A glutamate near the target's C-terminus stands out at this site: in the starting model it meets two antibody arginines, while a leucine right beside it offers a hydrophobic surface. The target is a SAM domain-containing protein from Mycenaceae, and the binder is an antibody Fv. All structures and outcomes here are computed, and no affinity has been measured.

Target sequence: MSSQSAARSISIAGKTIPVPVLTVEKFCTEYALGEEIQKLLEDAKFQSAGALLEVAEGDLEKAGFKLGQIAELKRALREFLAPELAK

Starting Fv: VH: QVQLQQSGAEVKKPGESLKISCKGSGYSLTGFIFGWVRQMPGKGLEWMGIIVPGLDEIRYSPSFQGQVTISADKSISTAYMQWSSLKASDTAMYYCARYDLFPRKGGRYRPTLIMAIWGQGTMVTVSS VL: DIQMTQSPSTLSASVGDRVTITCRASQSIGSDLAWYQQKPGKAPKLLIYQASNLQSGVPSRFSGSESGTEFTLTISSLQPDDFATYYCQQTNSLPRTFGQGTKLEIK

A model of the two together, with the target as the first chain:
Amino acid sequence: MSSQSAARSISIAGKTIPVPVLTVEKFCTEYALGEEIQKLLEDAKFQSAGALLEVAEGDLEKAGFKLGQIAELKRALREFLAPELAK
Amino acid sequence: QVQLQQSGAEVKKPGESLKISCKGSGYSLTGFIFGWVRQMPGKGLEWMGIIVPGLDEIRYSPSFQGQVTISADKSISTAYMQWSSLKASDTAMYYCARYDLFPRKGGRYRPTLIMAIWGQGTMVTVSS
Amino acid sequence: DIQMTQSPSTLSASVGDRVTITCRASQSIGSDLAWYQQKPGKAPKLLIYQASNLQSGVPSRFSGSESGTEFTLTISSLQPDDFATYYCQQTNSLPRTFGQGTKLEIK
Repeated sequence: MSSQSAARSISIAGKTIPVPVLTVEKFCTEYALGEEIQKLLEDAKFQSAGALLEVAEGDLEKAGFKLGQIAELKRALREFLAPELAK
Repeated sequence: QVQLQQSGAEVKKPGESLKISCKGSGYSLTGFIFGWVRQMPGKGLEWMGIIVPGLDEIRYSPSFQGQVTISADKSISTAYMQWSSLKASDTAMYYCARYDLFPRKGGRYRPTLIMAIWGQGTMVTVSS
Repeated sequence: DIQMTQSPSTLSASVGDRVTITCRASQSIGSDLAWYQQKPGKAPKLLIYQASNLQSGVPSRFSGSESGTEFTLTISSLQPDDFATYYCQQTNSLPRTFGQGTKLEIK
């Protein structure tokens, strides 16, 4: 884990405060990813949607994701980030 | 520790084309989200646009839409900015920056995008 | 587009002074504001995100606050390394507009 990743926690008055995260289960449900993708994510030990944002595409391939499943993950992540890319 | 490397300074004439680059290290699905910022000599920072190569998303500031092209090559973790015909008014320092994902205040789970790591800048001079 | 108005444009101060720079958004942006420091000939450096959260590696003399659409960057005891130009940027929506900057000069 890089020290640069500390940005996923908020520091207030010198204390690191965790913020709510979207679990893999809720992410897969909300974005219609299905049970196979959910199992692959859980088997690879992802605990949240946020963790997917740090993963290289090749690492997903090594973890057993197929081409179509990677495409569906990208769709889901695009929808997840869509508010940040809107006017 | 993460570094962005921008291509070297350019001296060009009006009407010439130009493509400048910004290379990151490593690659992830959304970990290489790049933004471009213009700074004209003696002036402030101007946001030009954002590209999310892993998700094939590009957005421009209305002020720069149609004037430049932002692109990326995911295989070499490199973003580009390109002019088809330079003008003297394009003379400026051009920064690329990597967006990073930060938590939002108020307990919301969707991250916000902040320009956290900046390249050294590419000076572009366009003169007769 | 959301306009960001910084004040003052230039500020003269001495080492040890407490300085305050303000930025006002033309509409509500919640806490979606970042502060950057830029020294001559160098790239900007992120100081503060989400109005008040200190970026890793930034000295604790820097702090940020908000009230409505007004945002404040404070340096509690100015050091020689702090003479620079400071920019706010709204991070709420596109385009991610910057303020015009505040140049902090040695008195």

Numbering runs sequentially along each chain, and binder residues are marked heavy or light. Each step is compared with the incumbent, the best design up to that point.

## Step 1: heavy 30

Give me a call on heavy p.Thr30Arg in CDR-H1: keep, cut, or indifferent?

Result: Keep; predicted binding improves, and this becomes the incumbent. The threonine rests against target Leu53, whereas the arginine only grazes target Glu54. As the pose shifts, heavy Leu55 picks up target Leu53 and heavy Leu29 loses several contacts. A positive charge may suit this acidic patch, but the contacts do not clearly explain the gain.

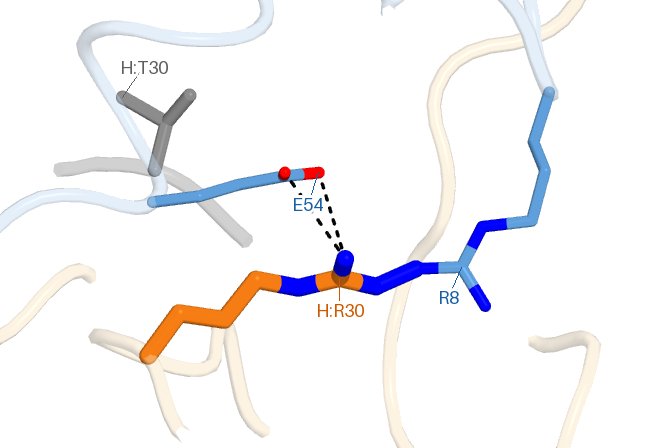
Heavy p.Thr30Arg near target Arg8 and Glu54, with the old binder laid onto the new pose, the old side chain gray, the new one orange and target residues blue. Only one of the repeated predictions is pictured each time, with dashes for its possible hydrogen bonds; some don't hold up in repeat predictions, and the text doesn't count them.

## Step 2: heavy 109

Does heavy p.Tyr109Pro in CDR-H3 help or hurt?

Result: It helps in the prediction and is carried forward. Neither the incumbent's tyrosine nor the proline touches the target consistently. In the shifted pose, heavy Leu101 replaces heavy Leu55 against target Leu53, and heavy Pro103 meets target Arg8. Proline restricts the backbone, so it may act by shaping the loop.

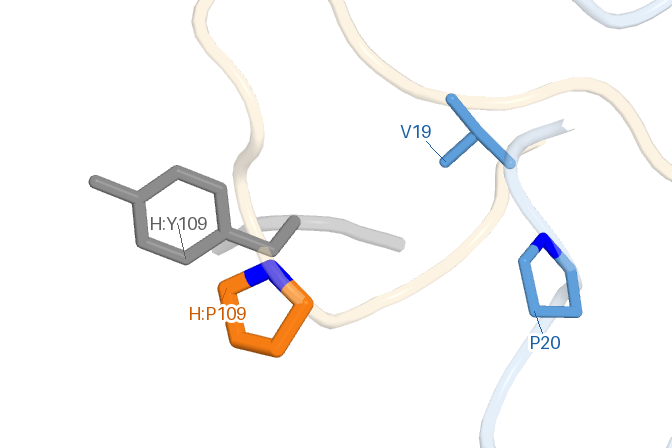
Heavy p.Tyr109Pro with target Val19 and Pro20.

## Step 3: heavy 98

True or false: heavy p.Arg98His, at the base of CDR-H3, would boost the binder's affinity for the target.

Result: False; predicted affinity goes down, and the incumbent stays. The arginine forms a salt bridge with target Glu54, which the shorter, mostly neutral histidine does not replace. That probably contributes to the drop, though contacts with target Leu53 also rearrange and heavy Arg110 loses its hydrogen bond to target Tyr31.

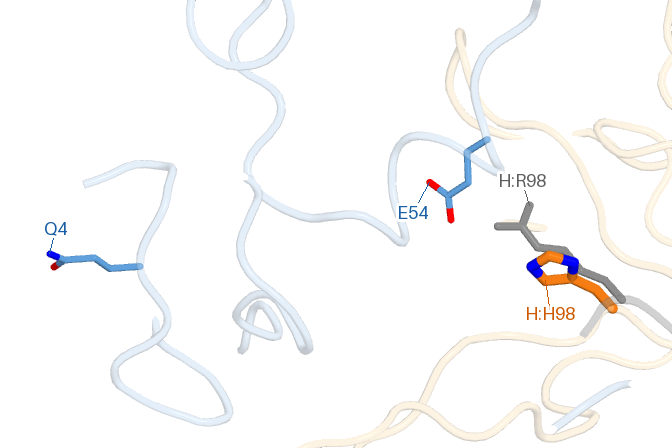
Heavy p.Arg98His with target Gln4 and Glu54.

## Step 4: light 94

Light p.Leu94Ser in CDR-L3: keep or toss, binding-wise?

Result: Toss; modelled binding worsens. The leucine lies against target Leu85 and Ala86 and makes a backbone-to-backbone hydrogen bond with the latter. Serine merely brushes this end of the target. A small polar side chain seems unable to cover the hydrophobic surface or hold the backbones together.

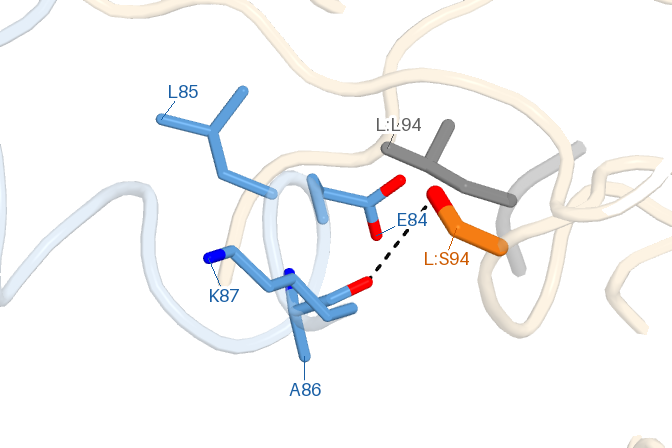
Light p.Leu94Ser with target Glu84, Leu85, Ala86 and Lys87.

## Step 5: heavy 113

Is binding to the target preserved, improved, or reduced following heavy p.Leu113Gln in CDR-H3?

Result: Sharply reduced in the prediction, so the swap is dropped. The leucine presses against target Glu84 while its backbone hydrogen-bonds to that residue. With glutamine, the complex cannot be modelled with confidence, so its contacts are unknown. The nonpolar side chain may be what positions this stretch of backbone.

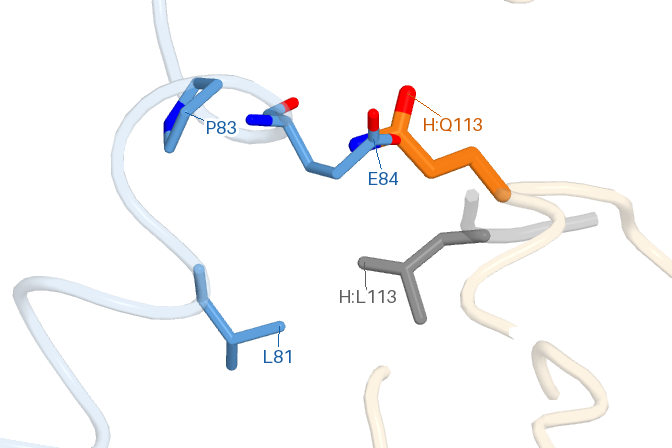
Heavy p.Leu113Gln laid onto the earlier design's pose, with target Leu81, Pro83 and Glu84.

## Step 6: heavy 59

Does the heavy p.Arg59Tyr variant, altered in CDR-H2, hold on to the target more tightly?

Result: Seemingly not; its predicted grip loosens greatly, and arginine stays. Both side chains touch target Leu85, but only arginine hydrogen-bonds to its backbone. Heavy Glu57 also loses target Leu85, and heavy Leu101 loses target Leu53. The rigid ring may fit poorly where a flexible chain can adapt.

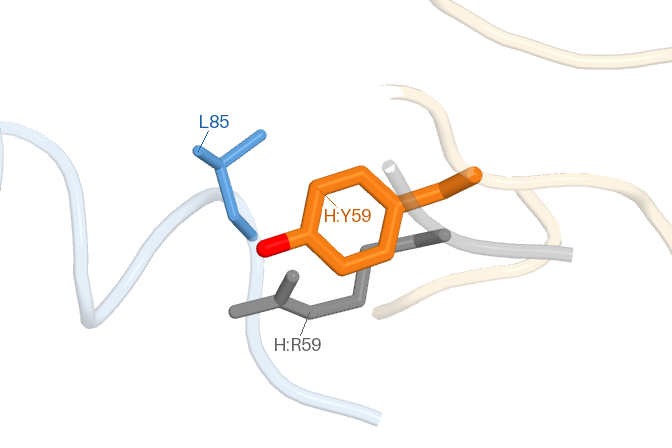
Heavy p.Arg59Tyr with target Leu85.

## Step 7: heavy 111

What is your call on heavy p.Pro111Arg in CDR-H3: keep, cut, or indifferent?

Result: Cut; computed binding is far worse. The proline nestles against target Val21 and Phe80, and the arginine variant yields no reliable bound structure. A long, charged side chain is plausibly a poor match for this nonpolar patch, and the loop may also miss proline's rigidity.

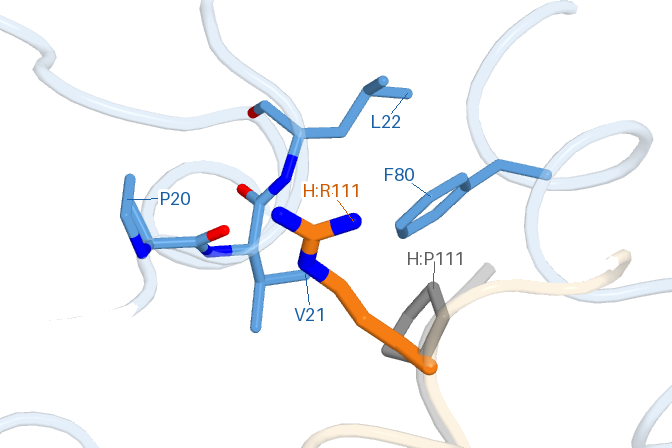
Heavy p.Pro111Arg laid onto the earlier design's pose, with target Pro20, Val21, Leu22 and Phe80.

## Step 8: heavy 113

Does heavy p.Leu113His in CDR-H3 help or hurt?

Result: It hurts predicted binding badly and is discarded. Leucine's packing and backbone hydrogen bond at target Glu84 again give way to an uncertain pose. Glutamine and histidine could both hydrogen-bond to a glutamate, yet neither substitutes here, suggesting that leucine's shape and hydrophobicity matter more.

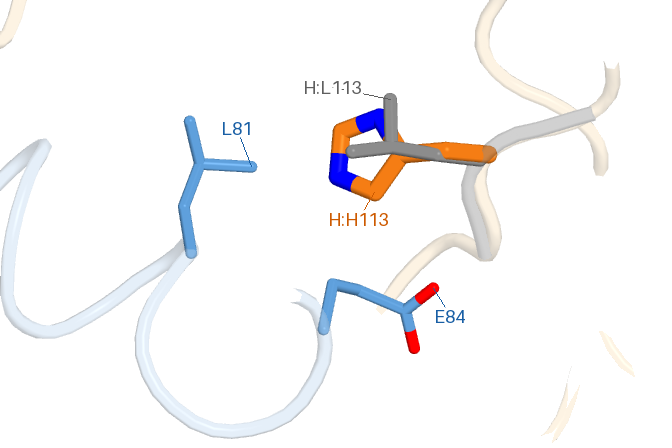
Heavy p.Leu113His laid onto the earlier design's pose, with target Leu81 and Glu84.

## Step 9: heavy 54 and 98, light 93

True or false: heavy p.Gly54Leu/heavy p.Arg98His/light p.Ser93Arg, in CDR-H2, CDR-H3 and CDR-L3 respectively, would boost affinity.

Result: True; predicted affinity goes up, and all three swaps enter the incumbent. Heavy Gly54 only skims target Lys74, whereas leucine packs against target Glu57. Light Arg93 lies along target Lys87, which the serine hardly reaches. Heavy His98 gives up the salt bridge to target Glu54, but heavy Gly31 gains a backbone hydrogen bond there.

Some contacts disappear as the pose moves, including heavy Arg59's hydrogen bond, so that bond appears dispensable in this setting. No single swap can be credited, and the histidine, unfavorable alone in step 3, may simply be carried by the others.

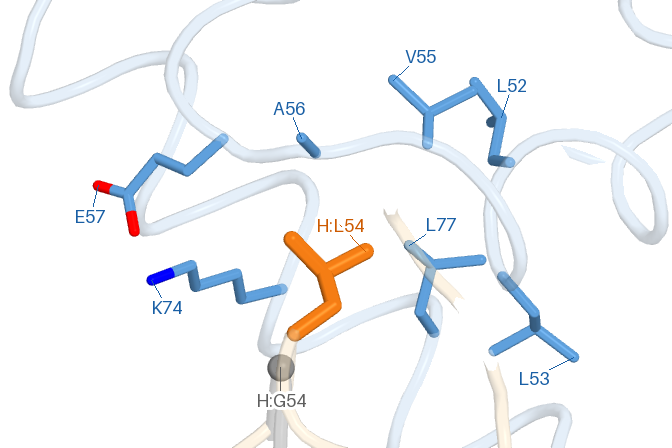
Heavy p.Gly54Leu with target Leu52, Leu53, Val55, Ala56, Glu57, Lys74 and Leu77.

## Step 10: heavy 27, 108 and 109

Heavy p.Tyr27Phe/p.Arg108Asn/p.Pro109Val, spanning CDR-H1 and CDR-H3: keep or toss?

Result: Either; predicted binding is about the same, so the incumbent stands. Heavy 27 loses a faint touch on target Glu54, and heavy 108 has no stable contact in either form. Valine packs on target Val21 and Leu22, which proline only brushes, and heavy Arg110 gains a hydrogen bond to the backbone of target Phe80. These changes may be minor or may cancel out.

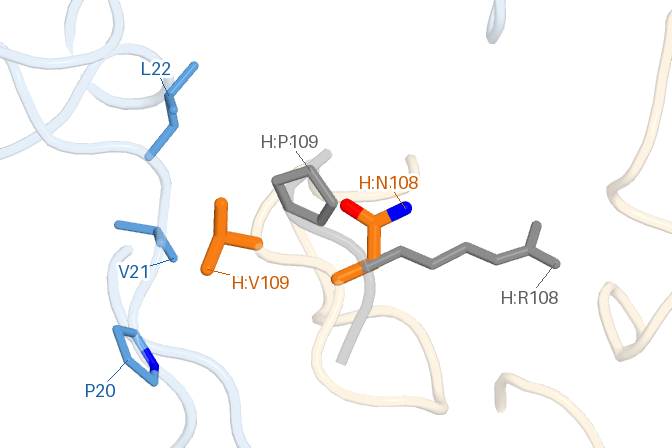
Heavy p.Arg108Asn/p.Pro109Val with target Pro20, Val21 and Leu22.

## Step 11: heavy 52

Is binding preserved, improved, or reduced following heavy p.Val52Phe in CDR-H2?

Result: Reduced, by prediction, so valine stays. Valine contacts target Leu81, and phenylalanine reaches both that residue and target Leu85. However, heavy Ile50 loses its own hold on target Leu85, suggesting that the ring crowds a neighbor. A new salt bridge from heavy Arg108 to target Glu30 does not make up the difference.

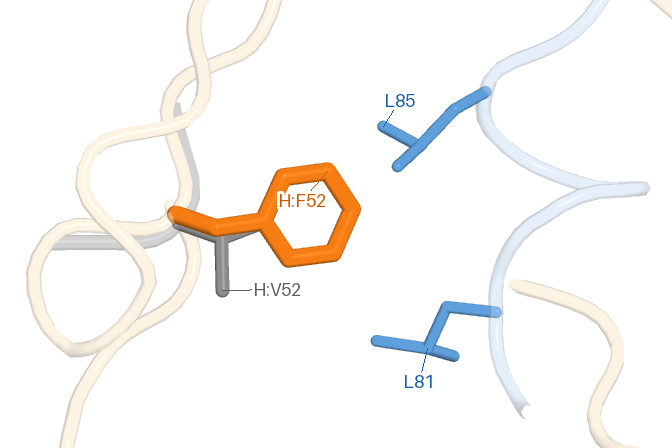
Heavy p.Val52Phe with target Leu81 and Leu85.

## Step 12: light 96

Does the light p.Arg96Lys variant, altered in CDR-L3, hold the target more tightly?

Result: Seemingly not; its modelled grip stays similar, and the incumbent keeps arginine. Both residues form a salt bridge with target Glu84 and a hydrogen bond to its backbone, and light Leu94 adds a contact with target Lys87. Either long, positive side chain appears able to fill the role.

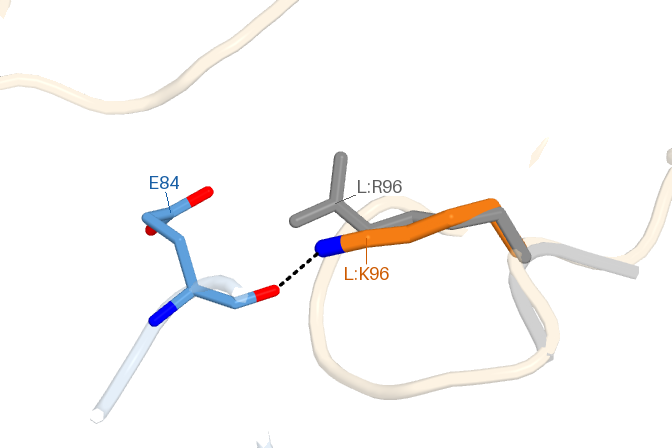
Light p.Arg96Lys with target Glu84.

## Step 13: heavy 54

Make the call on heavy p.Leu54Asn in CDR-H2: keep, cut, or indifferent?

Result: Cut; predicted binding worsens. Leucine's packing against target Glu57 is traded for hydrogen bonds to the backbone of target Leu53 and Val55. Those bonds may not repay the cost of taking an amide out of water, so nonpolar bulk seems the better fit.

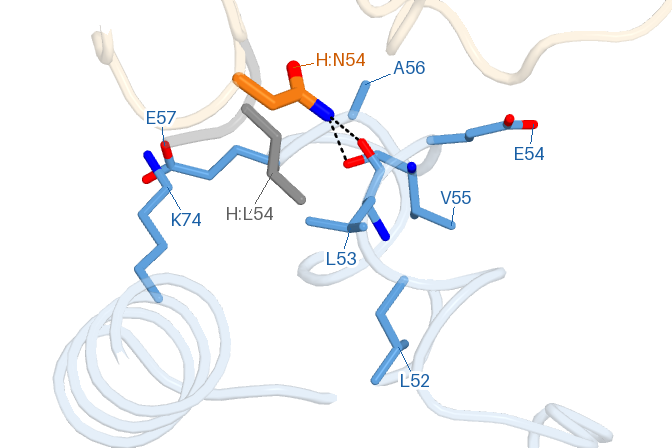
Heavy p.Leu54Asn with target Leu52, Leu53, Glu54, Val55, Ala56, Glu57 and Lys74.

## Step 14: light 93

Does light p.Arg93Ser, which restores the starting residue in CDR-L3, help or hurt?

Result: Neither; computed binding is about level, and arginine is retained. Serine gives up the packing on target Lys87, and light Leu94 loses its contacts with target Ala86. Meanwhile, heavy Arg59 regains its hydrogen bond and heavy Leu55 meets target Leu53. Together with steps 3 and 13, this points to heavy Leu54 as the likeliest source of the gain in step 9.

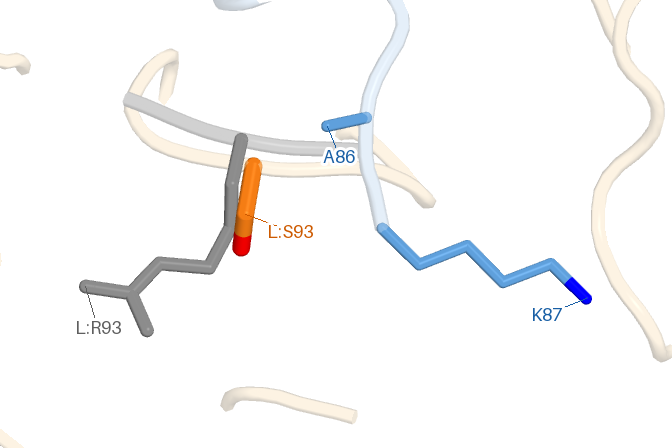
Light p.Arg93Ser with target Ala86 and Lys87.

## Step 15: heavy 29

True or false: heavy p.Leu29Lys in CDR-H1 would boost affinity.

Result: True; predicted affinity rises greatly, and the swap is kept. The leucine touches target Val55, whereas lysine packs against target Glu54 and forms a salt bridge with it. In the shifted pose, heavy Arg30 also pairs with target Asp59. Matching two positive charges to this acidic patch probably explains the gain.

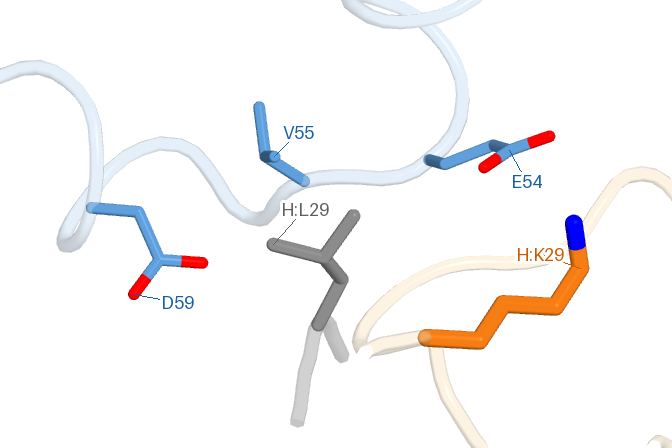
Heavy p.Leu29Lys with target Glu54, Val55 and Asp59.

## What the target wants

The best design comes from step 15. It carries heavy p.Leu29Lys/p.Thr30Arg/p.Gly54Leu/p.Arg98His/p.Tyr109Pro and light p.Ser93Arg, and is predicted to bind far better than the start, with a confidently modelled interface.

Final Fv: VH: QVQLQQSGAEVKKPGESLKISCKGSGYSKRGFIFGWVRQMPGKGLEWMGIIVPLLDEIRYSPSFQGQVTISADKSISTAYMQWSSLKASDTAMYYCAHYDLFPRKGGRPRPTLIMAIWGQGTMVTVSS VL: DIQMTQSPSTLSASVGDRVTITCRASQSIGSDLAWYQQKPGKAPKLLIYQASNLQSGVPSRFSGSESGTEFTLTISSLQPDDFATYYCQQTNRLPRTFGQGTKLEIK

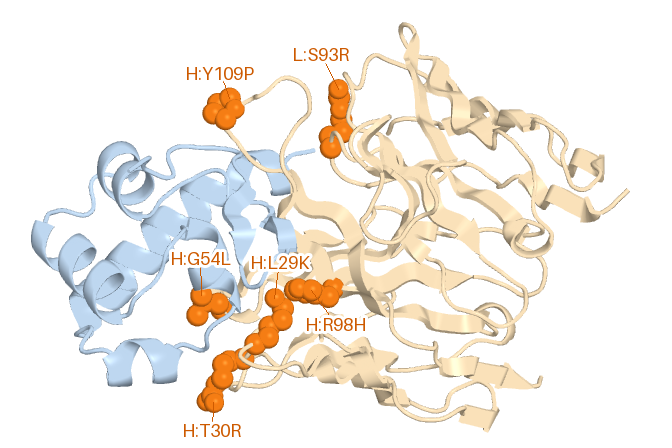
The whole final complex, with the target pale blue, the binder pale orange and side chains that differ from the start as orange spheres.

The predictions favor positive charge at two acidic spots. Heavy Lys29 and Arg30 pair with target Glu54 and Asp59. Target Glu84 takes heavy Arg104, untested here, and either arginine or lysine at light 96.

They also favor well-fitted nonpolar side chains: heavy Leu113 against target Glu84, heavy Pro111 on target Val21 and Phe80, heavy Leu54 by target Leu53 and Glu57, and light Leu94 on target Leu85 and Ala86. Around target Leu81 and Leu85, compact heavy Val52 and flexible heavy Arg59 are preferred. Light 93 and heavy 27, 108 and 109 look more forgiving.

On these predictions, avoid polar or charged replacements at heavy 54, 111 and 113 and light 94, and avoid aromatic rings at heavy 52 and 59.